# Antibody substitutions at a loop-rich surface of SUFU

The starting design is an antibody Fv modelled against Suppressor of fused (SUFU). All structures and effects on binding described here are computed, and none has been measured.

Target sequence: MSTPESATVAFPHNWTADLLKTLPMIAPARQFTYPRQIAGEEDTLARGALLLMVRPPAGGSFLATCALGFTDPSVPSGLFPCPNPDELCAVAGGYAYIIDTLQPERSTHIPLKPVVEVLPVPSHHLLVFTGFHTIYAWGANGQAWHTQRLSWEGIRITGIEGDALHGTGWNMLTDQDVPFTVDLRNGQHQGGGFS

Starting design: VH: QVQLVQSGAEVKKPGASVKVSCKASGYTSDSYYIHWVRQAPGQGLEWMGYIDVTNDNTKYNEKFRGKATMTSDTSASTAYMELSSLRSDDTAVYYCARSKVILGPYYYWGQGTTVTVSS VL: DIVMTQSPSTLSASVGDRVTITCKASQDIRDELAWYQQKPGKAPKLLISDANILISGVPSRFSGSGSGTEFTLTISSLQPDDFATYFCQQLKGSPFTFGQGTKLEIK

Modelled complex:
Amino acid sequence: MSTPESATVAFPHNWTADLLKTLPMIAPARQFTYPRQIAGEEDTLARGALLLMVRPPAGGSFLATCALGFTDPSVPSGLFPCPNPDELCAVAGGYAYIIDTLQPERSTHIPLKPVVEVLPVPSHHLLVFTGFHTIYAWGANGQAWHTQRLSWEGIRITGIEGDALHGTGWNMLTDQDVPFTVDLRNGQHQGGGFS
Amino acid sequence: QVQLVQSGAEVKKPGASVKVSCKASGYTSDSYYIHWVRQAPGQGLEWMGYIDVTNDNTKYNEKFRGKATMTSDTSASTAYMELSSLRSDDTAVYYCARSKVILGPYYYWGQGTTVTVSS
Amino acid sequence: DIVMTQSPSTLSASVGDRVTITCKASQDIRDELAWYQQKPGKAPKLLISDANILISGVPSRFSGSGSGTEFTLTISSLQPDDFATYFCQQLKGSPFTFGQGTKLEIK
């Protein structure tokens, strides 16, 4: 758990959740699988799943089965609160799902495959997702913005100053990681490694 | 420019092992993946696995699990692939190739190392 | 494993011809496809990433198209330097499989 001095509370949330190592012996009455379906994937659960017991403030607990996108340890898994306090972000092997904990049949699959980093930005009420080529931001009311391509391959976030998100994108011609900035208000960028 | 330079051709008897090296030179970022790709005589390309040079994490094609071992020496900017218990059907050209990210295409390729296994 | 099937296996063409090579995936790979050129005795060379993004330094006569399960590589006006073997590769997931190759020969 974070301490007051070591962390900013990213976003308040109205739910609790626990990662499970195995399925419960007694099947919960409420169960949901994410994603519902991905085009071209015949069995989304073939790579395994991240299992969550989610406890919203109302409506009763439910089991969320979040299909792994990738099994490689270099892509992340984890749980994140969202700018909307009733939403939960589950990252399962680089596939990120936004789950409405009050209506769990409602979800959004973040359009980065994979998500390689998740960065809460409380100052702007954004949950920011980094992929290989672009950055995607989720706000209290849904998608806030999605950048143009910043990199031939690979993005590193290096910091935030005011409204500017700083990072690097790779330029294949020079083999250099080239600085960019992204305006947190609208997702417009300058610099980067692409082109 | 980035170049991947592989060790020279090898002739081995069945049952032996061989270790192929792949050295990066020129401009080099410090984060990338080295993939190994096999091409048997007159045949296509076959992905064998990768190593992440920053942490030595590996992933193998199941066909080559137990056959191939991939390692790296980041101080020397060199990746290695060792093939064990060689058989005649291991005769092939072995390439190293570099991607920037795990699911990225291979922007740089080594010249290939011919391994010949004959009795 | 995702199977990548190229057609044709061999193609004979003359300088100046428009050439199309097809790659089919056994499942939807969206745009996670690369094209490579390989000349005899040499390593493959990346031509196209993400199905249709031309790599810097590759001649503009090369183009890629497609998404999902069907992809094409097109050479709009074949040059002598283009006679080679062409491979597609899916990058959706390991093992990162290649097509069997298309050998482009001078007629």
């Amino acid at each position: 758990m974070s301490t007051p001095e070591s962390a900013t509370v990213a976003f308040p949330h109205n739910w609790t959740a626990d990662l499970l190592k195995t399925l419960p012996m007694i099947a919960p009455a409420r169960q949901f699988t994410y994603p519902r379906q991905i085009a071209g994937e015949e069995d989304t659960l073939a790579r395994g799943a991240l299992l969550l017991m989610v406890r919203p403030p109302a409506g009763g607990s439910f089991l969320a089965t979040c299909a792994l996108g990738f099994t490689d340890p270099s892509v992340p898994s984890g749980l994140f609160p969202c700018p909307n306090p009733d939403e939960l972000c589950a990252v399962a092997g680089g596939y990120a799902y936004i789950i409405d904990t009050l209506q769990p049949e409602r979800s959004t699959h973040i359009p980065l495959k994979p998500v390689v980093e998740v960065l809460p930005v409380p100052s702007h009420h954004l949950l920011v997702f980094t992929g290989f080529h672009t950055i995607y931001a989720w706000g209290a009311n849904g998608q806030a913005w999605h950048t143009q391509r910043l990199s031939w391959e690979g993005i590193r976030i290096t910091g935030i100053e005011g409204d500017a998100l700083h990072g690097t994108g790779w330029n294949m011609l020079t083999d250099q990681d080239v600085p960019f900035t992204v305006d947190l208000r609208n997702g417009q960028h300058q610099g980067g490694g692409f082109s | 420019q980035v170049q991947l330079v592989q060790s020279g051709a090898e002739v081995k008897k069945p049952g032996a092992s061989v270790k192929v090296s792949c050295k990066a030179s020129g401009y080099t970022s410090d984060s990338y993946y080295i993939h190994w790709v096999r091409q048997a005589p007159g045949q296509g390309l076959e992905w064998m696995g990768y190593i992440d040079v920053t942490n030595d994490n590996t992933k193998y094609n199941e066909k080559f699990r137990g056959k191939a071992t991939m390692t790296s020496d980041t101080s020397a900017s060199t990746a290695y692939m060792e093939l064990s218990s060689l058989r005649s059907d291991d005769t092939a050209v072995y390439y190293c190739a570099r991607s920037k990210v795990i699911l990225g295409p291979y922007y740089y390729w080594g010249q290939g190392t011919t391994v010949t296994v004959s009795s | 494993d995702i199977v990548m099937t190229q057609s044709p296996s061999t193609l004979s063409a003359s300088v100046g011809d428009r050439v199309t090579i097809t790659c089919k995936a056994s499942q939807d790979i969206r745009d996670e496809l690369a094209w490579y050129q390989q000349k005899p005795g040499k390593a493959p060379k990346l031509l196209i990433s993400d199905a249709n993004i031309l790599i810097s330094g590759v001649p503009s006569r090369f183009s890629g198209s497609g998404s999902g399960t069907e992809f094409t590589l097109t050479i709009s006006s074949l040059q002598p330097d283009d006679f080679a073997t062409y491979f597609c590769q899916q990058l959706k997931g390991s093992p990162f499989t290649f097509g069997q190759g298309t050998k482009l020969e001078i007629k």

Antibody residues are marked HC (heavy chain) or LC (light chain), and target residues have no prefix. Numbering is sequential along each chain.

CDR-H3 forms the center of the interface. HC V101 and HC L103 lie against F132, while HC Y107 and HC Y108 meet W170 and M172. HC R98 forms a salt bridge with D175, and HC K100 another with D177. Alongside, CDR-L2 rests on W152, M172 and L173.

## HC V101→W

HC V101→W ranks level with the starting design, which is kept. Valine touches F132 and E153, whereas tryptophan touches F132 and P114. HC L103 loses its contact with F132, so the larger ring seems mainly to redistribute the packing.

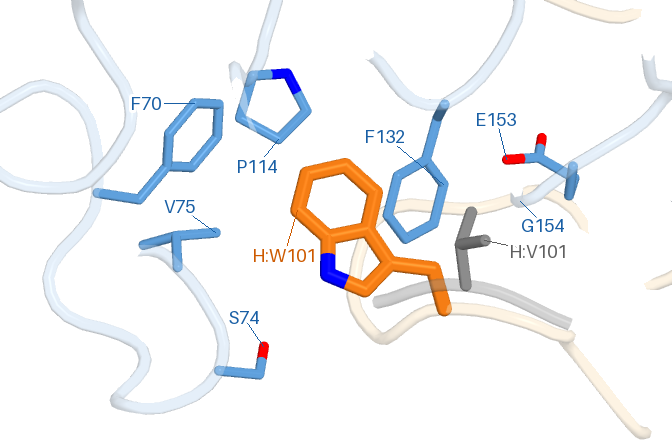
HC V101→W, with the old side chain gray, the new one orange and target residues, including P114, F132 and E153, blue. Here and below, any dashes link polar atoms that lie close in one sampled model; the discussion ignores those that don't recur across predictions.

## HC G104→S and HC Y108→R

Combining HC G104→S with HC Y108→R is computed to be neutral, and neither is retained. Arginine gives up the tyrosine's packing against W170 and its hydrogen bond to the M172 backbone. Serine sits closer against E153 than glycine does, and CDR-L1 gains contacts with Y95 and F70, which may compensate.

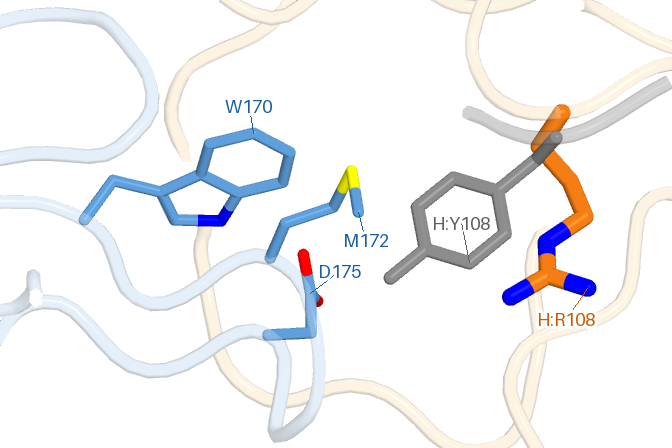
HC Y108→R beside W170, M172 and D175.

## HC P105→A

The HC P105→A mutant scores about the same as the start and is set aside. Both residues only graze E153, and the loop does not appear to need the proline ring here.

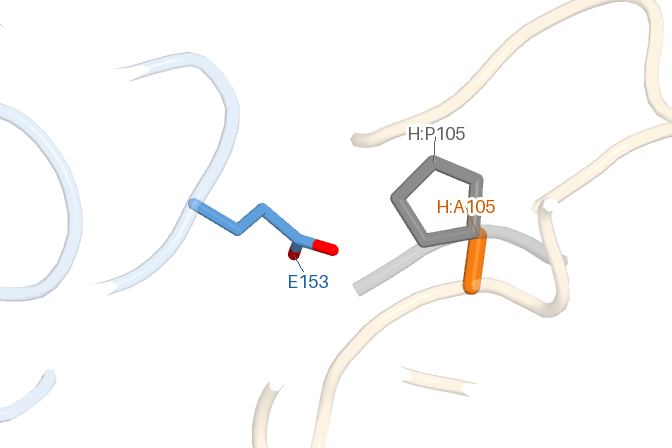
HC P105→A near E153.

## HC Y108→F

HC Y108→F is expected to leave affinity essentially unchanged, so tyrosine stays. Phenylalanine preserves the contact with W170 but lacks the hydroxyl that bonds to the M172 backbone. That bond seems to contribute little, although new contacts between LC R30 and Y95 could mask a cost.

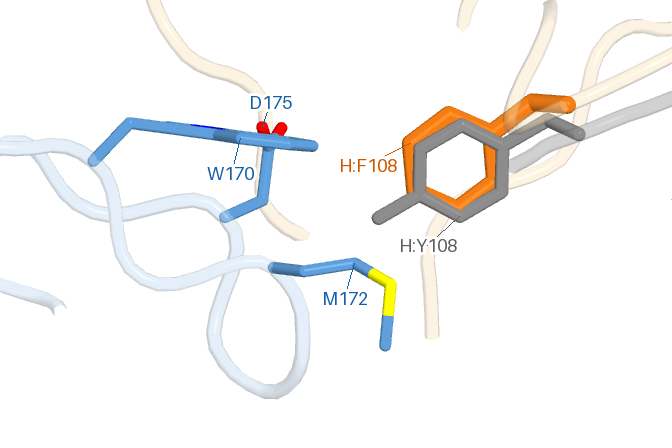
HC Y108→F with W170, M172 and D175.

## HC S29→N and HC G104→Y

The mutant carrying HC S29→N and HC G104→Y ranks lower than the start and is dropped. HC position 29 loses its backbone hydrogen bond to D175, though HC T28 gains a bond to that residue. The new tyrosine lies against E153, while HC Y107 loses its contacts with E153 and W170. Crowding by the added ring is plausible, but either substitution could be responsible.

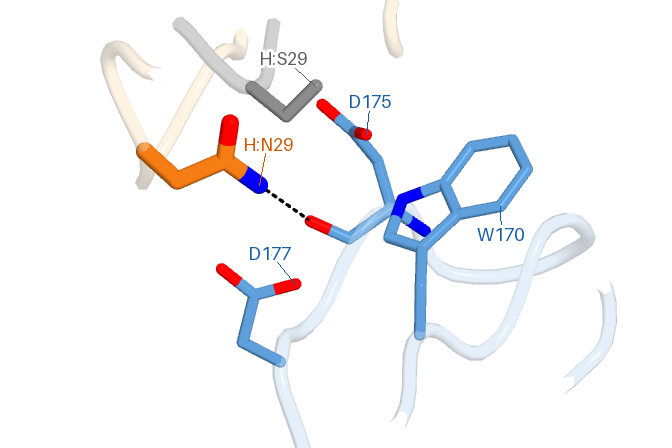
HC S29→N near W170, D175 and D177.

## HC V101→T

HC V101→T is expected to enhance affinity, and this mutant becomes the best design so far. Threonine has nearly the shape of valine and keeps the packing against F132 and E153, while adding a hydrogen bond to E153. A hydroxyl probably suits this acidic neighbor better than a methyl group does. A new salt bridge between LC K92 and E42 may also help.

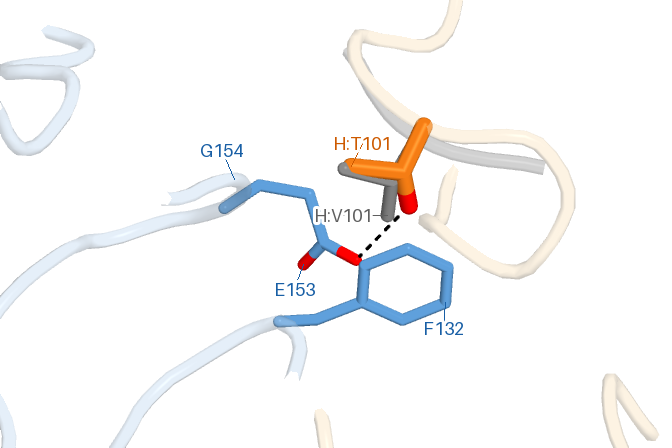
HC V101→T beside F132, E153 and G154.

## HC T101→A

HC T101→A scores below the best design so far, and threonine is retained. Alanine still touches F132 and E153, but the hydrogen bond to E153 disappears, as does the salt bridge from LC K92 to E42. This supports the inference that threonine's advantage comes from polar interactions.

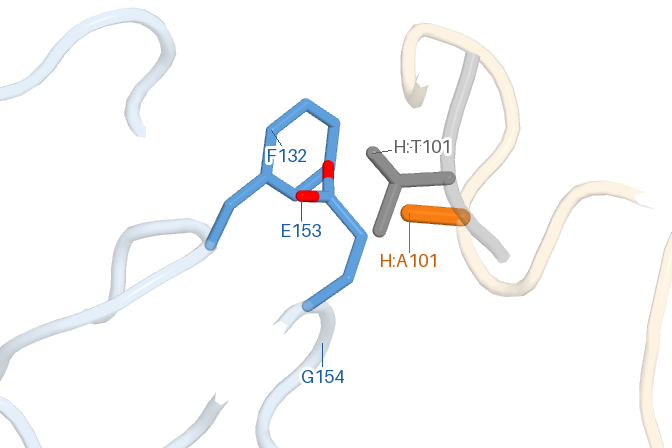
HC T101→A with F132, E153 and G154.

## LC Q27→N

LC Q27→N is computed to be neutral and is not adopted. Glutamine only brushes E42, and the shorter asparagine makes no lasting contact, so there seems to be little to lose at this edge.

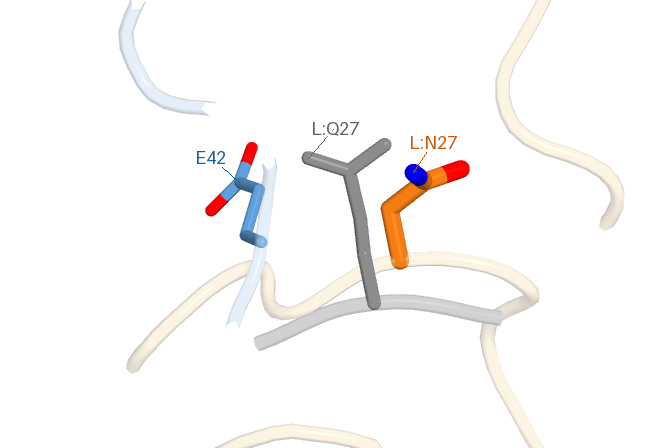
LC Q27→N near E42.

## LC I53→V

With LC I53→V the ranking hardly moves, and isoleucine stays. Both side chains rest against W152, suggesting that the extra carbon is dispensable.

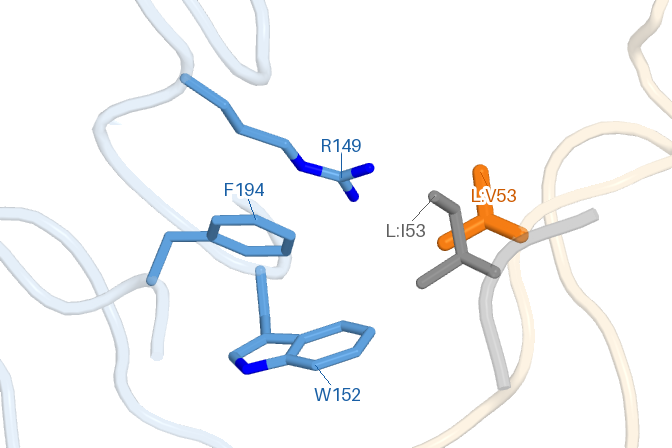
LC I53→V near R149, W152 and F194.

## HC T101→V and HC I102→P

Together, HC T101→V and HC I102→P rank higher than the threonine design, and both are carried forward. Valine gives up the hydrogen bond to E153. Proline lies against S74, whereas isoleucine touches D72 and F132. The antibody also shifts on the target, and HC S29 gains hydrogen bonds to D177 and the D175 backbone.

Because valine is the original residue, this mutant differs from the start only by the proline, which therefore accounts for its advantage over the start. The ring may restrain CDR-H3 in a shape that suits the target's loops.

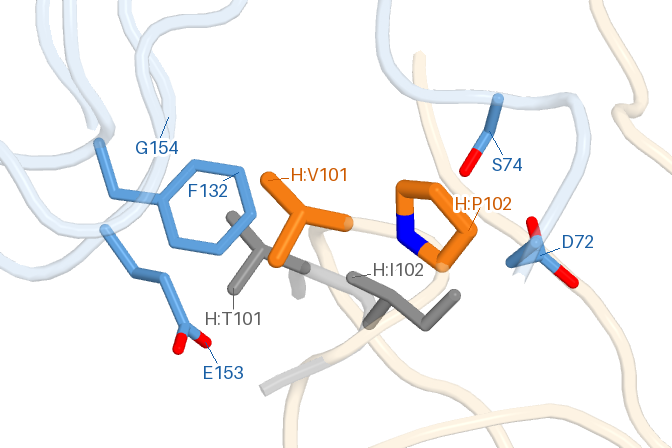
HC T101→V and HC I102→P with D72, S74, F132 and E153.

## LC R30→D and LC I53→T

The pair LC R30→D and LC I53→T is computed to be favorable and gives the best design so far. Arginine places a positive charge near R47 and K113, which are themselves positive. Aspartate forms a salt bridge with K113 and still hydrogen-bonds to Y95, although the bond to the G69 backbone is lost.

At LC position 53, isoleucine has no persistent contact in this pose, and threonine only skims R149 and W152. The charge reversal is thus the likelier cause, but it is not tested alone.

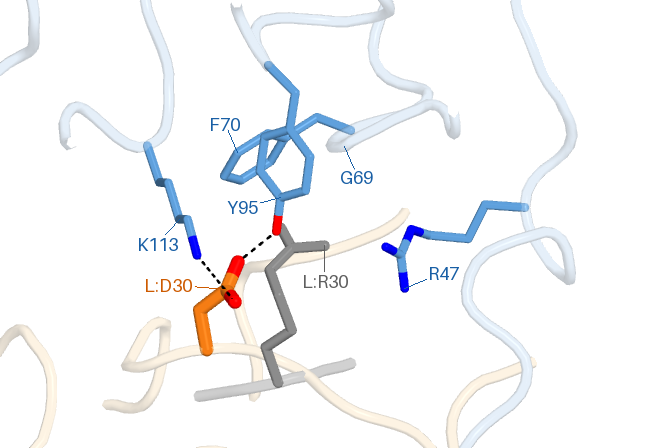
LC R30→D among R47, G69, F70, Y95 and K113.

## HC G104→D and LC S56→G

HC G104→D with LC S56→G scores level with the best design so far and is not kept. Aspartate touches E153, bringing like charges together, and glycine loses the serine's contacts with W152, M172 and L173. HC Y107 also disengages from E153 and W170. New contacts between CDR-H1 and D175 may offset these losses, but the contacts do not readily explain the tie.

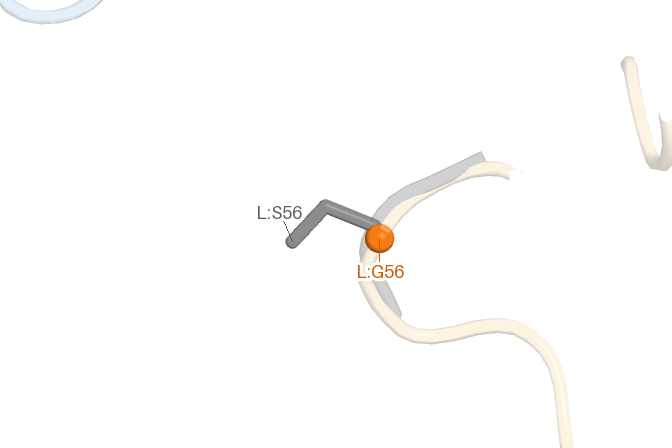
LC S56→G, with the old binder superimposed on the new pose and no target residue near enough to draw.

## HC Y107→R and LC T53→L

Little change in affinity is expected from HC Y107→R with LC T53→L, and neither is adopted. Arginine replaces the tyrosine's hydrogen bond to E153 with a salt bridge and still lies against W170 and M172, so it plausibly fills both roles. Leucine makes no stable contact where threonine makes only a marginal one.

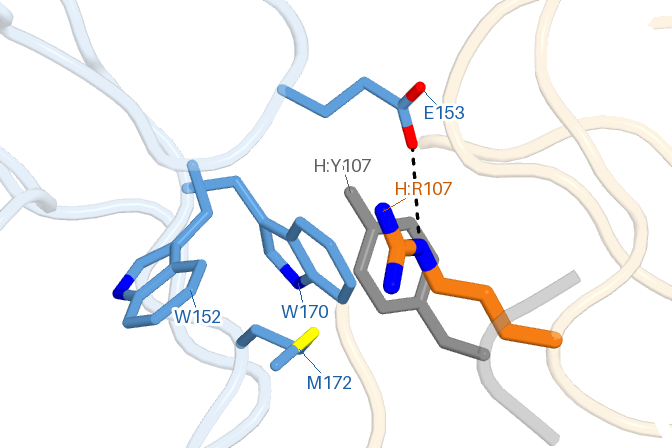
HC Y107→R among W152, E153, W170 and M172.

## LC D28→N and LC T53→V

The mutant with LC D28→N and LC T53→V ranks alongside the best design so far and does not replace it. Asparagine removes a negative charge near E42 and touches I38 and E41, but the backbone hydrogen bond to R47 is lost. These effects may cancel. Valine, like threonine, scarcely reaches R149 and W152.

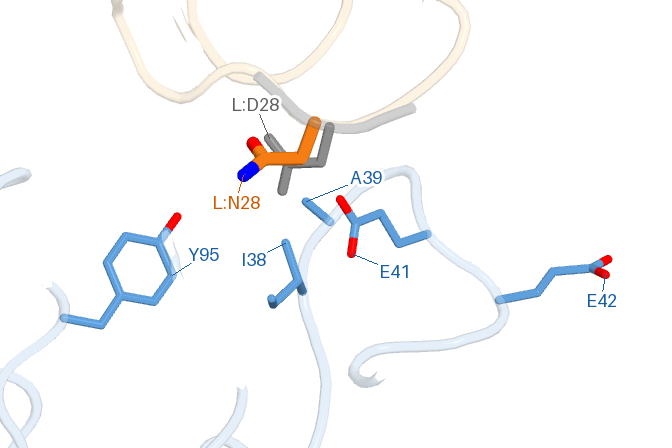
LC D28→N near I38, E41 and E42.

## The design with HC I102→P, LC R30→D and LC I53→T

The best design overall carries these three substitutions. It ranks far higher than the start, and its interface is predicted with confidence.

Final design: VH: QVQLVQSGAEVKKPGASVKVSCKASGYTSDSYYIHWVRQAPGQGLEWMGYIDVTNDNTKYNEKFRGKATMTSDTSASTAYMELSSLRSDDTAVYYCARSKVPLGPYYYWGQGTTVTVSS VL: DIVMTQSPSTLSASVGDRVTITCKASQDIDDELAWYQQKPGKAPKLLISDANTLISGVPSRFSGSGSGTEFTLTISSLQPDDFATYFCQQLKGSPFTFGQGTKLEIK

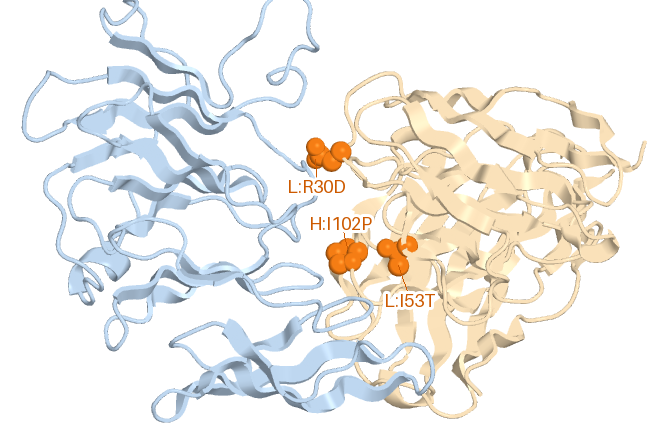
The final complex, with SUFU pale blue, the antibody pale orange and the side chains that differ from the start as orange spheres.

## What the predictions favor

The modelled interface rests on CDR-H3. HC V101 and HC L103 supply nonpolar packing around F132, and HC Y107 and HC Y108 cover W170. Basic HC R98 and HC K100 pair with D175 and D177, although neither is varied here.

The predictions favor proline at HC 102, beside S74. At HC 101 they favor a small branched side chain: threonine ranks above valine and alanine when HC 102 is isoleucine, but is untested next to proline. Near R47 and K113, the preferred design has aspartate at LC 30, accompanied by threonine at LC 53, a position that appears permissive. Phenylalanine is tolerated at HC 108, as is arginine at HC 107 within a double mutant.

The choices to avoid are alanine in place of threonine at HC 101, the combination of HC N29 with HC Y104 and, probably, a positive charge at LC 30.